Designing a minibinder against the RNA-binding protein KhpA

The target is the RNA-binding protein KhpA from the Bacteroidota/Chlorobiota group, or possibly one domain of it: MKEFIEYIVKQLVDKPEKVRIEESNSDQKTIDIKIEVDKTDIGKIVGKQGKNVNALRTLLTAVAAKDRYRATLQVKE

The starting minibinder has 89 residues: SNFNFNEDELTPEFFEHLGEEFKKDAEKVGNKLEEVAKILPKYVKKIKRVAKKNGASKAVVIIYAAAMVLLYLGIKHFIELMKKVLKLV

Co-folded model of the target and the binder:
Amino acid sequence: MKEFIEYIVKQLVDKPEKVRIEESNSDQKTIDIKIEVDKTDIGKIVGKQGKNVNALRTLLTAVAAKDRYRATLQVKE
Amino acid sequence: SNFNFNEDELTPEFFEHLGEEFKKDAEKVGNKLEEVAKILPKYVKKIKRVAKKNGASKAVVIIYAAAMVLLYLGIKHFIELMKKVLKLV
């Protein structure tokens, strides 16, 4: 999971070397993703009216659901 | 049903419909990288049109195209197909 989110996020930002993705499990059926990017790139991940981050949540939810996992996504500020 | 979804919005139903069509087309050409790459622009163009109608950015197009490739073709050739997607957006 982490690898694909990392690849996609790196395409969206100006400082791909600052991209960090944390994957953890809050319970047995939940994948929690935390995205960290350079402070100047946060707007590129969120997008106008949250449209970019909502698209990322849709992707993550669909991929997790194939293995019957729930998914959360947080952008660290 | 799928025929009740709005094709002009970036919804999970729109994405599922688009991905299923992409998978069918890719299967018709045997899932070969070269042939899948030839049909990919059709689907990227459709995503771009809907994104534009909804005021969404190139980032949304990239994300949805990546999801389409990953979910319906798997990880094989993901990077190579995404390189072509990036040239189209």

All structures and binding effects described here are predicted, not measured.

What happens with glutamate in place of the binder's Ile75, a loop residue that rests against the target's Phe4? Computed binding goes up sharply, and this variant becomes the best design so far. Glu75 still lies against Phe4, and the binder's Phe78 now reaches the target's Ile8. The loop position may be partly exposed to water, which would suit a side chain with a nonpolar stem and a charged tip.

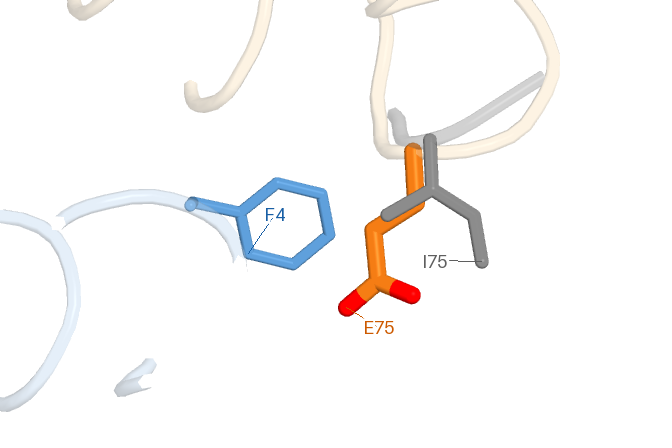
Glutamate (orange) in place of the binder's Ile75 (gray), with the target's Phe4 in blue. Throughout, dashed lines are the polar contacts of just the one model drawn; some don't hold up in repeat predictions, and the text doesn't count them.

How does the binder fare with glutamine in place of Gly55 and phenylalanine in place of Ile63? The loop glycine only grazes the target's Lys51, while Ile63, in helix 3, nestles among the target's Leu12, Asn52, Ala55, Leu56 and Leu59. The variant ranks worse and is dropped. Phe63 trades Leu59 for the target's Ile8, and the binder's Val60 and Met82 lose the target's Lys51 and Tyr7, respectively. The ring may be too bulky here, though Gln55 could share the blame.

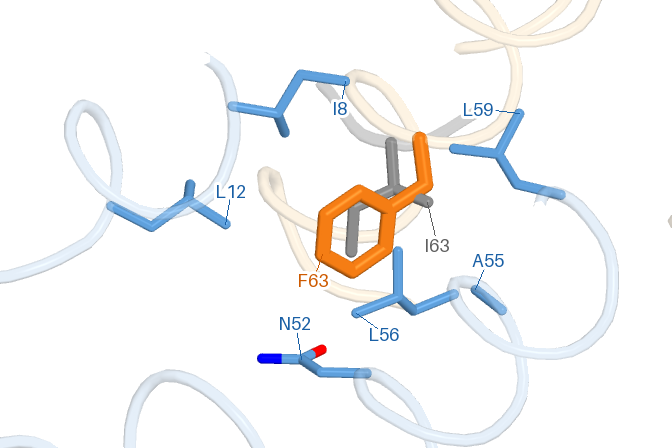
Phenylalanine in place of Ile63, among the target's Ile8, Leu12, Asn52, Ala55, Leu56 and Leu59.

What about threonine in place of Leu86, which leans on the target's Gln11 from helix 4? This variant is predicted to bind more weakly, so leucine stays. Threonine hardly reaches Gln11, suggesting that the contact needs a longer nonpolar side chain.

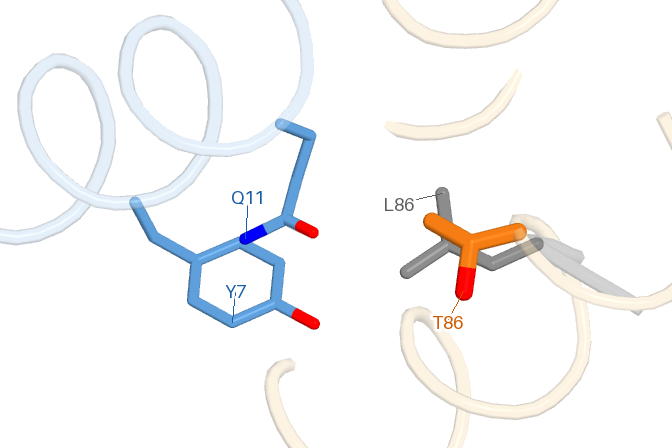
Threonine in place of Leu86, near the target's Tyr7 and Gln11.

What comes of aspartate in place of Ala56 together with serine in place of Ala59? Ala56, in a loop, brushes the target's Lys51, and Ala59, in helix 3, sits against the target's Leu12. Computed binding is about level, and neither replacement is kept. Asp56 forms a salt bridge with Lys51, but Ser59 makes little contact and the binder's Ile63 loses the target's Leu59. The new charge pair and the lost packing may cancel out.

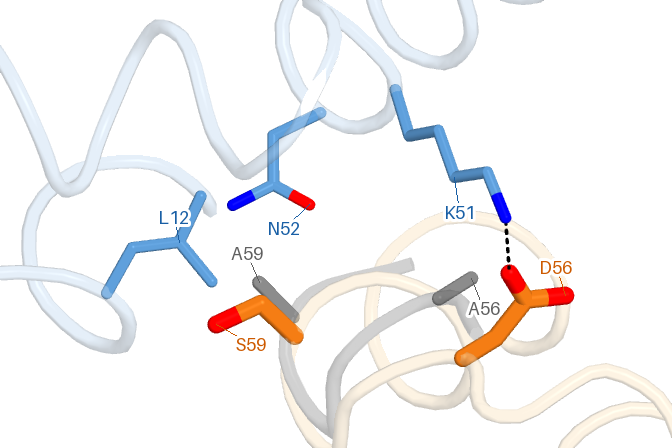
Aspartate in place of Ala56 and serine in place of Ala59, with the target's Leu12, Lys51 and Asn52.

Where does a variant rank with lysine in place of Ser57 and phenylalanine in place of Leu70? The loop serine hydrogen-bonds to the target's Asn52, and Leu70, in helix 3, touches the target's Phe4 and Val63. It ranks far worse and is discarded. The binder cannot be placed reliably on the target, so there are no new contacts to read. A lost hydrogen bond or crowding by the ring could be responsible.

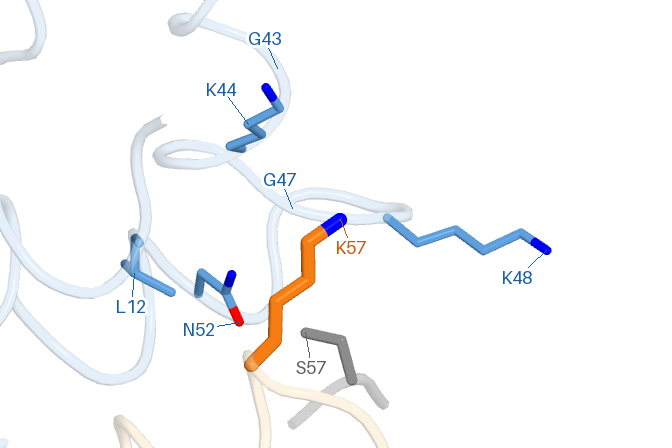
Lysine in place of Ser57, with target residues including Leu12, Lys44, Lys48 and Asn52.

What is the effect of glycine in place of Ala67, whose methyl group meets the target's Leu59 from helix 3? The variant is predicted to bind more tightly and becomes the best design so far. Gly67 scarcely contacts Leu59, while the binder's Leu70 and Phe78 lose the target's Val63 and Ile8, respectively. These contacts do not explain the gain, and glycine usually makes a helix less stable.

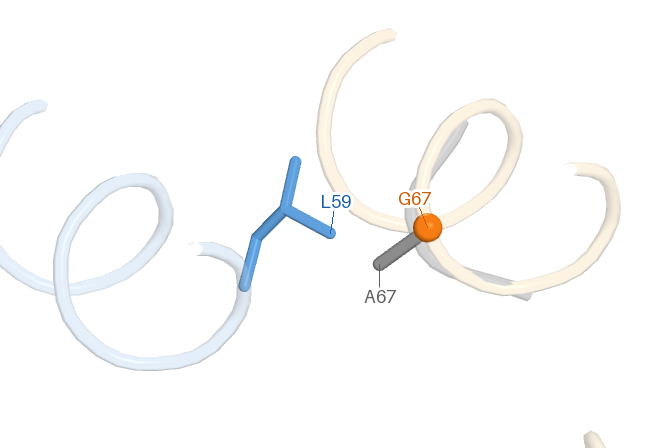
Glycine in place of Ala67, opposite the target's Leu59.

How about glutamine in place of Leu71, along with arginine in place of Lys83? Leu71, in helix 3, covers the target's Ala62, Val63 and Lys66, whereas Lys83, in helix 4, just skims the target's Tyr7. Computed binding goes down, and the pair is set aside. Gln71 keeps Lys66 and makes a backbone hydrogen bond with it, but gives up Ala62 and Val63. Despite some new contacts elsewhere, losing this nonpolar packing is a likely cost, although Arg83 may contribute.

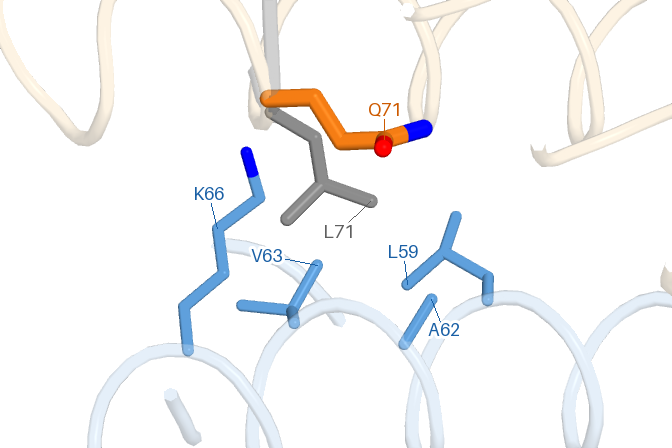
Glutamine in place of Leu71, with the target's Leu59, Ala62, Val63 and Lys66.

What does phenylalanine do in place of Ile79, a helix 4 residue lying against the target's Tyr7? The ranking hardly moves, and isoleucine stays. The ring touches the target's Glu3 and Phe4 as well as Tyr7, and the binder's Phe78 regains the target's Ile8. A broader contact need not mean tighter predicted binding.

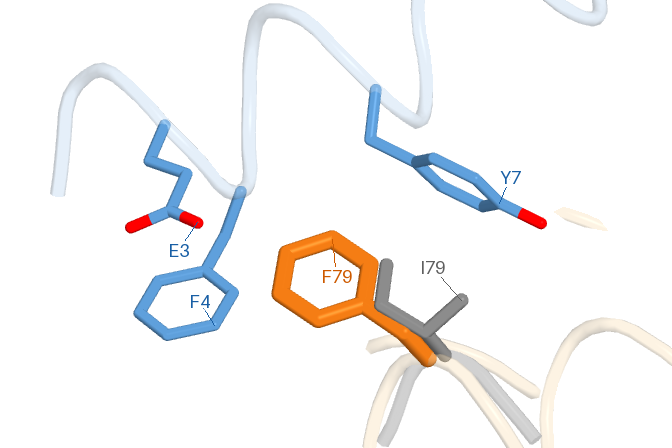
Phenylalanine in place of Ile79, beside the target's Glu3, Phe4 and Tyr7.

What follows from leucine in place of Glu75, the loop residue against the target's Phe4? Computed binding falls steeply, so glutamate is retained. Leucine also touches Phe4, and the binder's Pro12 and Phe15 even pick up the target's Thr58 and Ala62, respectively. With both isoleucine and leucine far behind glutamate, the position seems to favor charge or polarity, for reasons the contacts do not show.

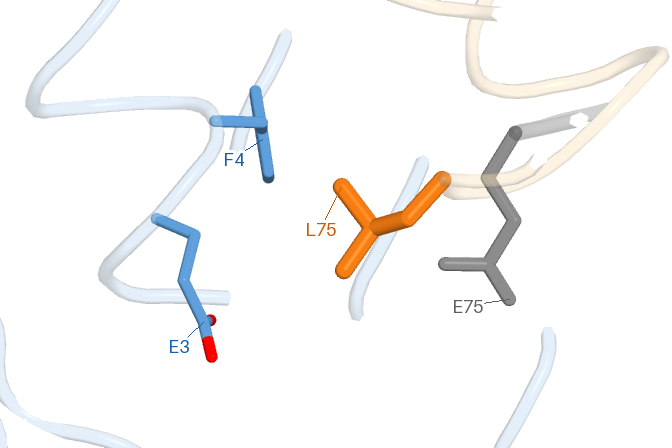
Leucine in place of Glu75, near the target's Glu3 and Phe4.

And valine in place of Ile79, on the target's Tyr7? Predicted binding is essentially unchanged, and the replacement is not adopted. Valine is one carbon smaller yet still reaches Tyr7, so this contact appears to tolerate a range of sizes.

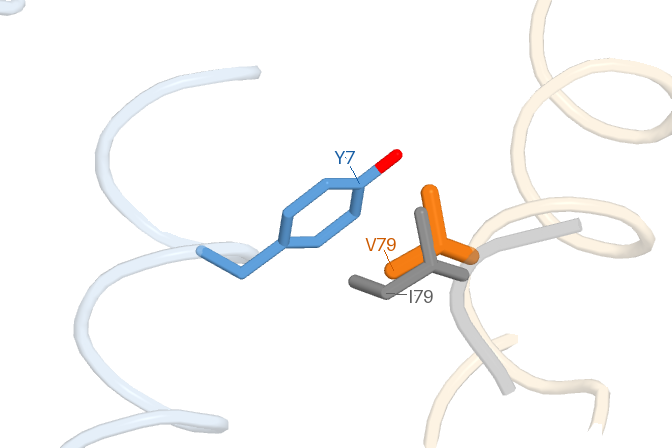
Valine in place of Ile79, next to the target's Tyr7.

What results from methionine in place of Ile62 and isoleucine in place of Met82? Ile62, in helix 3, contacts the target's Leu12, and Met82, in helix 4, contacts the target's Tyr7. The variant is predicted to bind far more weakly and is rejected. Met62 extends to the target's Ile8 and Gln11 while keeping Leu12, and Ile82 stays on Tyr7. The longer methionine or the branched isoleucine may strain the fit, but their effects cannot be separated.

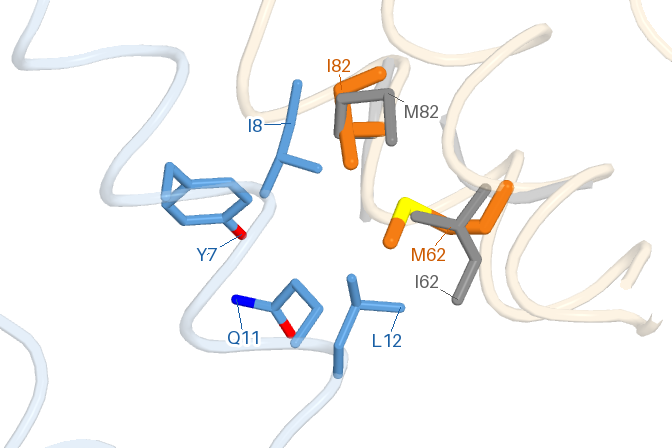
Methionine in place of Ile62 and isoleucine in place of Met82, with the target's Tyr7, Ile8, Gln11 and Leu12.

How does the design respond to leucine in place of Phe15 and alanine in place of Tyr72? Phe15, in helix 1, lightly touches the target's Ala62, and Tyr72, in helix 3, has no lasting contact with the target. This variant ranks better and takes over as the best design so far. Leu15 and the binder's Pro12 settle against the target's Thr58, while the binder's Leu70 and Phe78 recover the target's Val63 and Ile8. Ala72 still makes no steady contact. Removing aromatic bulk may let the helices sit more snugly, though neither replacement can be credited alone.

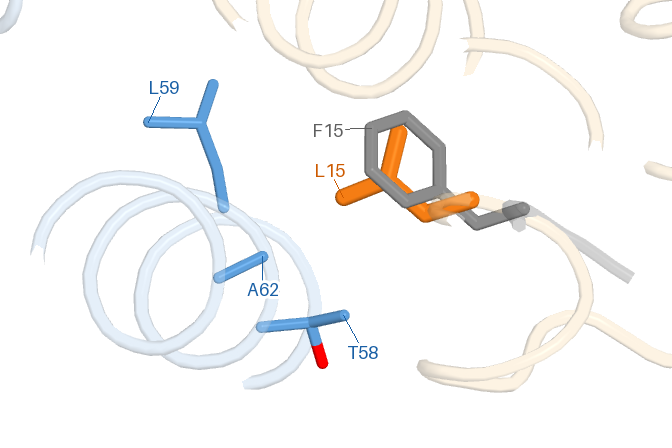
Leucine in place of Phe15, with the target's Thr58, Leu59 and Ala62.

What if the binder has valine in place of Pro12 and lysine in place of Ile79, residues that touch the target's Thr58 and Tyr7, respectively? Computed binding holds roughly steady, and neither is carried forward. Both contacts survive, and the binder's Leu15 adds the target's Leu59 and Ala62. Lysine's long carbon stem can probably stand in for isoleucine against the tyrosine ring.

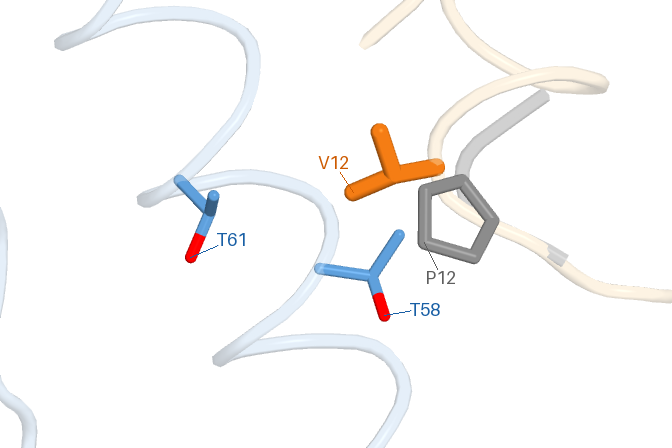
Valine in place of Pro12, near the target's Thr58 and Thr61.

How do glycine in place of Leu70 and glutamate in place of Lys83 play out? Leu70 spans the target's Phe4 and Val63, while Lys83 is only just within reach of the target's Tyr7. The variant ranks worse, so both old residues remain. Gly70 keeps only a trace of contact with Phe4, and the binder's Phe78 loses the target's Ile8. A gap left by the leucine is a plausible cause, though the charge reversal at position 83 may also matter.

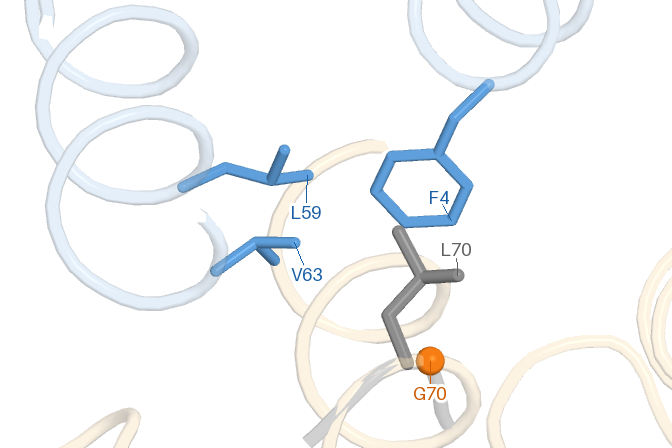
Glycine in place of Leu70, with the target's Phe4, Leu59 and Val63.

What about threonine in place of Pro12, which meets the target's Thr58 from helix 1? The two designs rank about equally, and proline stays. Threonine only grazes the target's Thr58 and Ala62, which suggests that close packing here contributes little.

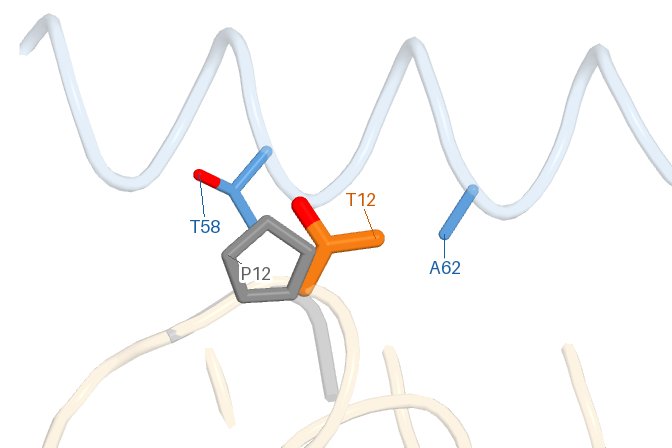
Threonine in place of Pro12, beside the target's Thr58 and Ala62.

What happens with asparagine in place of His77, a loop residue with no consistent target contact? There is little change in computed binding, and histidine is kept. Asparagine does not engage the target either, the likely reason it makes so little difference.

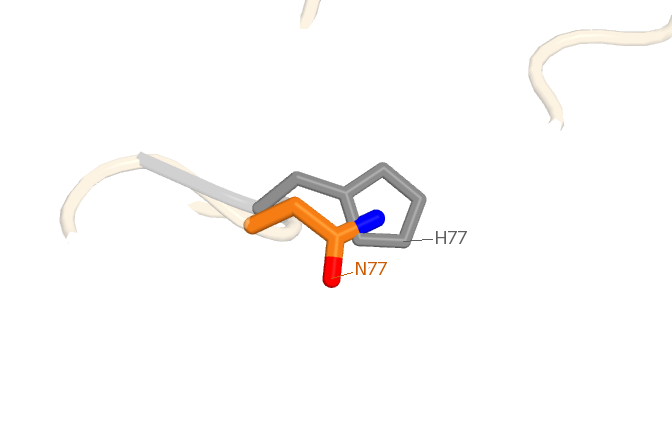
Asparagine in place of His77, with no target residue close enough to show.

How does leucine fare in place of Pro12, against the target's Thr58? It ranks about level with the best design so far and is not taken up. The leucine spreads over the target's Thr58, Thr61 and Ala62, and the binder's Leu15 also gains Ala62. Since neither more nor less contact shifts the ranking, position 12 probably lies at a forgiving edge of the interface.

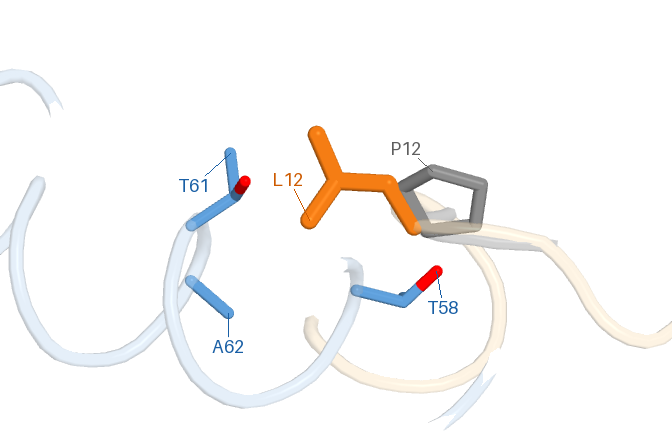
Leucine in place of Pro12, with the target's Thr58, Thr61 and Ala62.

What does lysine do in place of the binder's Ala66, which faces the target's Ile8 from helix 3? Computed binding goes down a long way, and alanine stays. The lysine still touches Ile8, but the binder's Leu86 loses the target's Gln11. A long, charged side chain probably fits poorly in this nonpolar spot and may push helix 4 away.

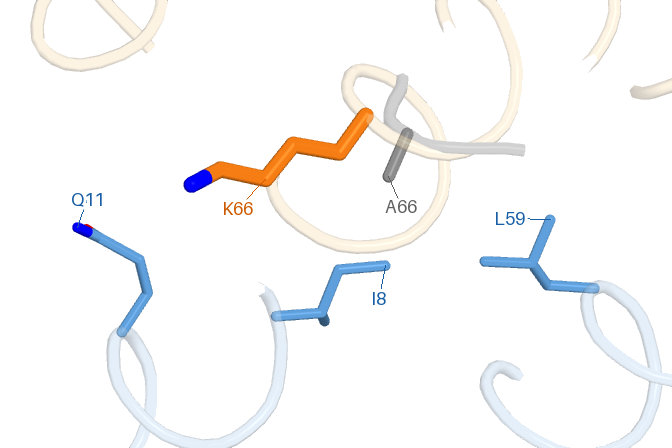
Lysine in place of the binder's Ala66, near the target's Ile8, Gln11 and Leu59.

The best design overall ranks far better than the start. It carries leucine in place of Phe15, glycine in place of Ala67, alanine in place of Tyr72 and glutamate in place of Ile75: SNFNFNEDELTPEFLEHLGEEFKKDAEKVGNKLEEVAKILPKYVKKIKRVAKKNGASKAVVIIYAAGMVLLALGEKHFIELMKKVLKLV

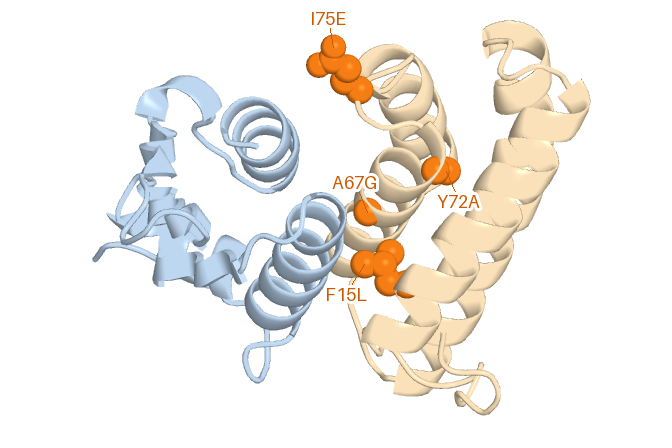
The final complex, with the target in pale blue, the binder in pale orange and the side chains that differ from the start as orange spheres.

The predictions favor a binder that covers KhpA's largely nonpolar helical face with its own helices 3 and 4. In helix 3, they favor aliphatic side chains: Ile63 among the target's Leu12, Leu56 and Leu59, Leu70 on the target's Phe4 and Val63, and Leu71 on the target's Ala62, Val63 and Lys66. Between these, small residues do best, with Ala66 facing the target's Ile8 and Gly67 near its Leu59. From helix 4, Phe78, Met82 and Leu86 bring sizeable nonpolar side chains to the target's Phe4, Tyr7, Ile8 and Gln11.

In the loops, the clearest predicted preference is for glutamate over isoleucine or leucine at binder position 75. The best design also has hydrogen bonds from Ser57 to the target's Asn52 and backbone hydrogen bonds from Asn54 and Gly55 to the target's Lys51. The binder's Leu15 and Ala72 are favored as a pair, while its positions 12, 77 and 79 tolerate the replacements tried.

The predictions argue against lysine at binder position 66 and a short polar side chain at 86. With less certainty, because these replacements come in pairs, they also disfavor phenylalanine at 63 or 70, glycine at 70, glutamine at 71, lysine at 57, and swapping the side chains of Ile62 and Met82. Added contacts alone are a poor guide to computed binding on this target.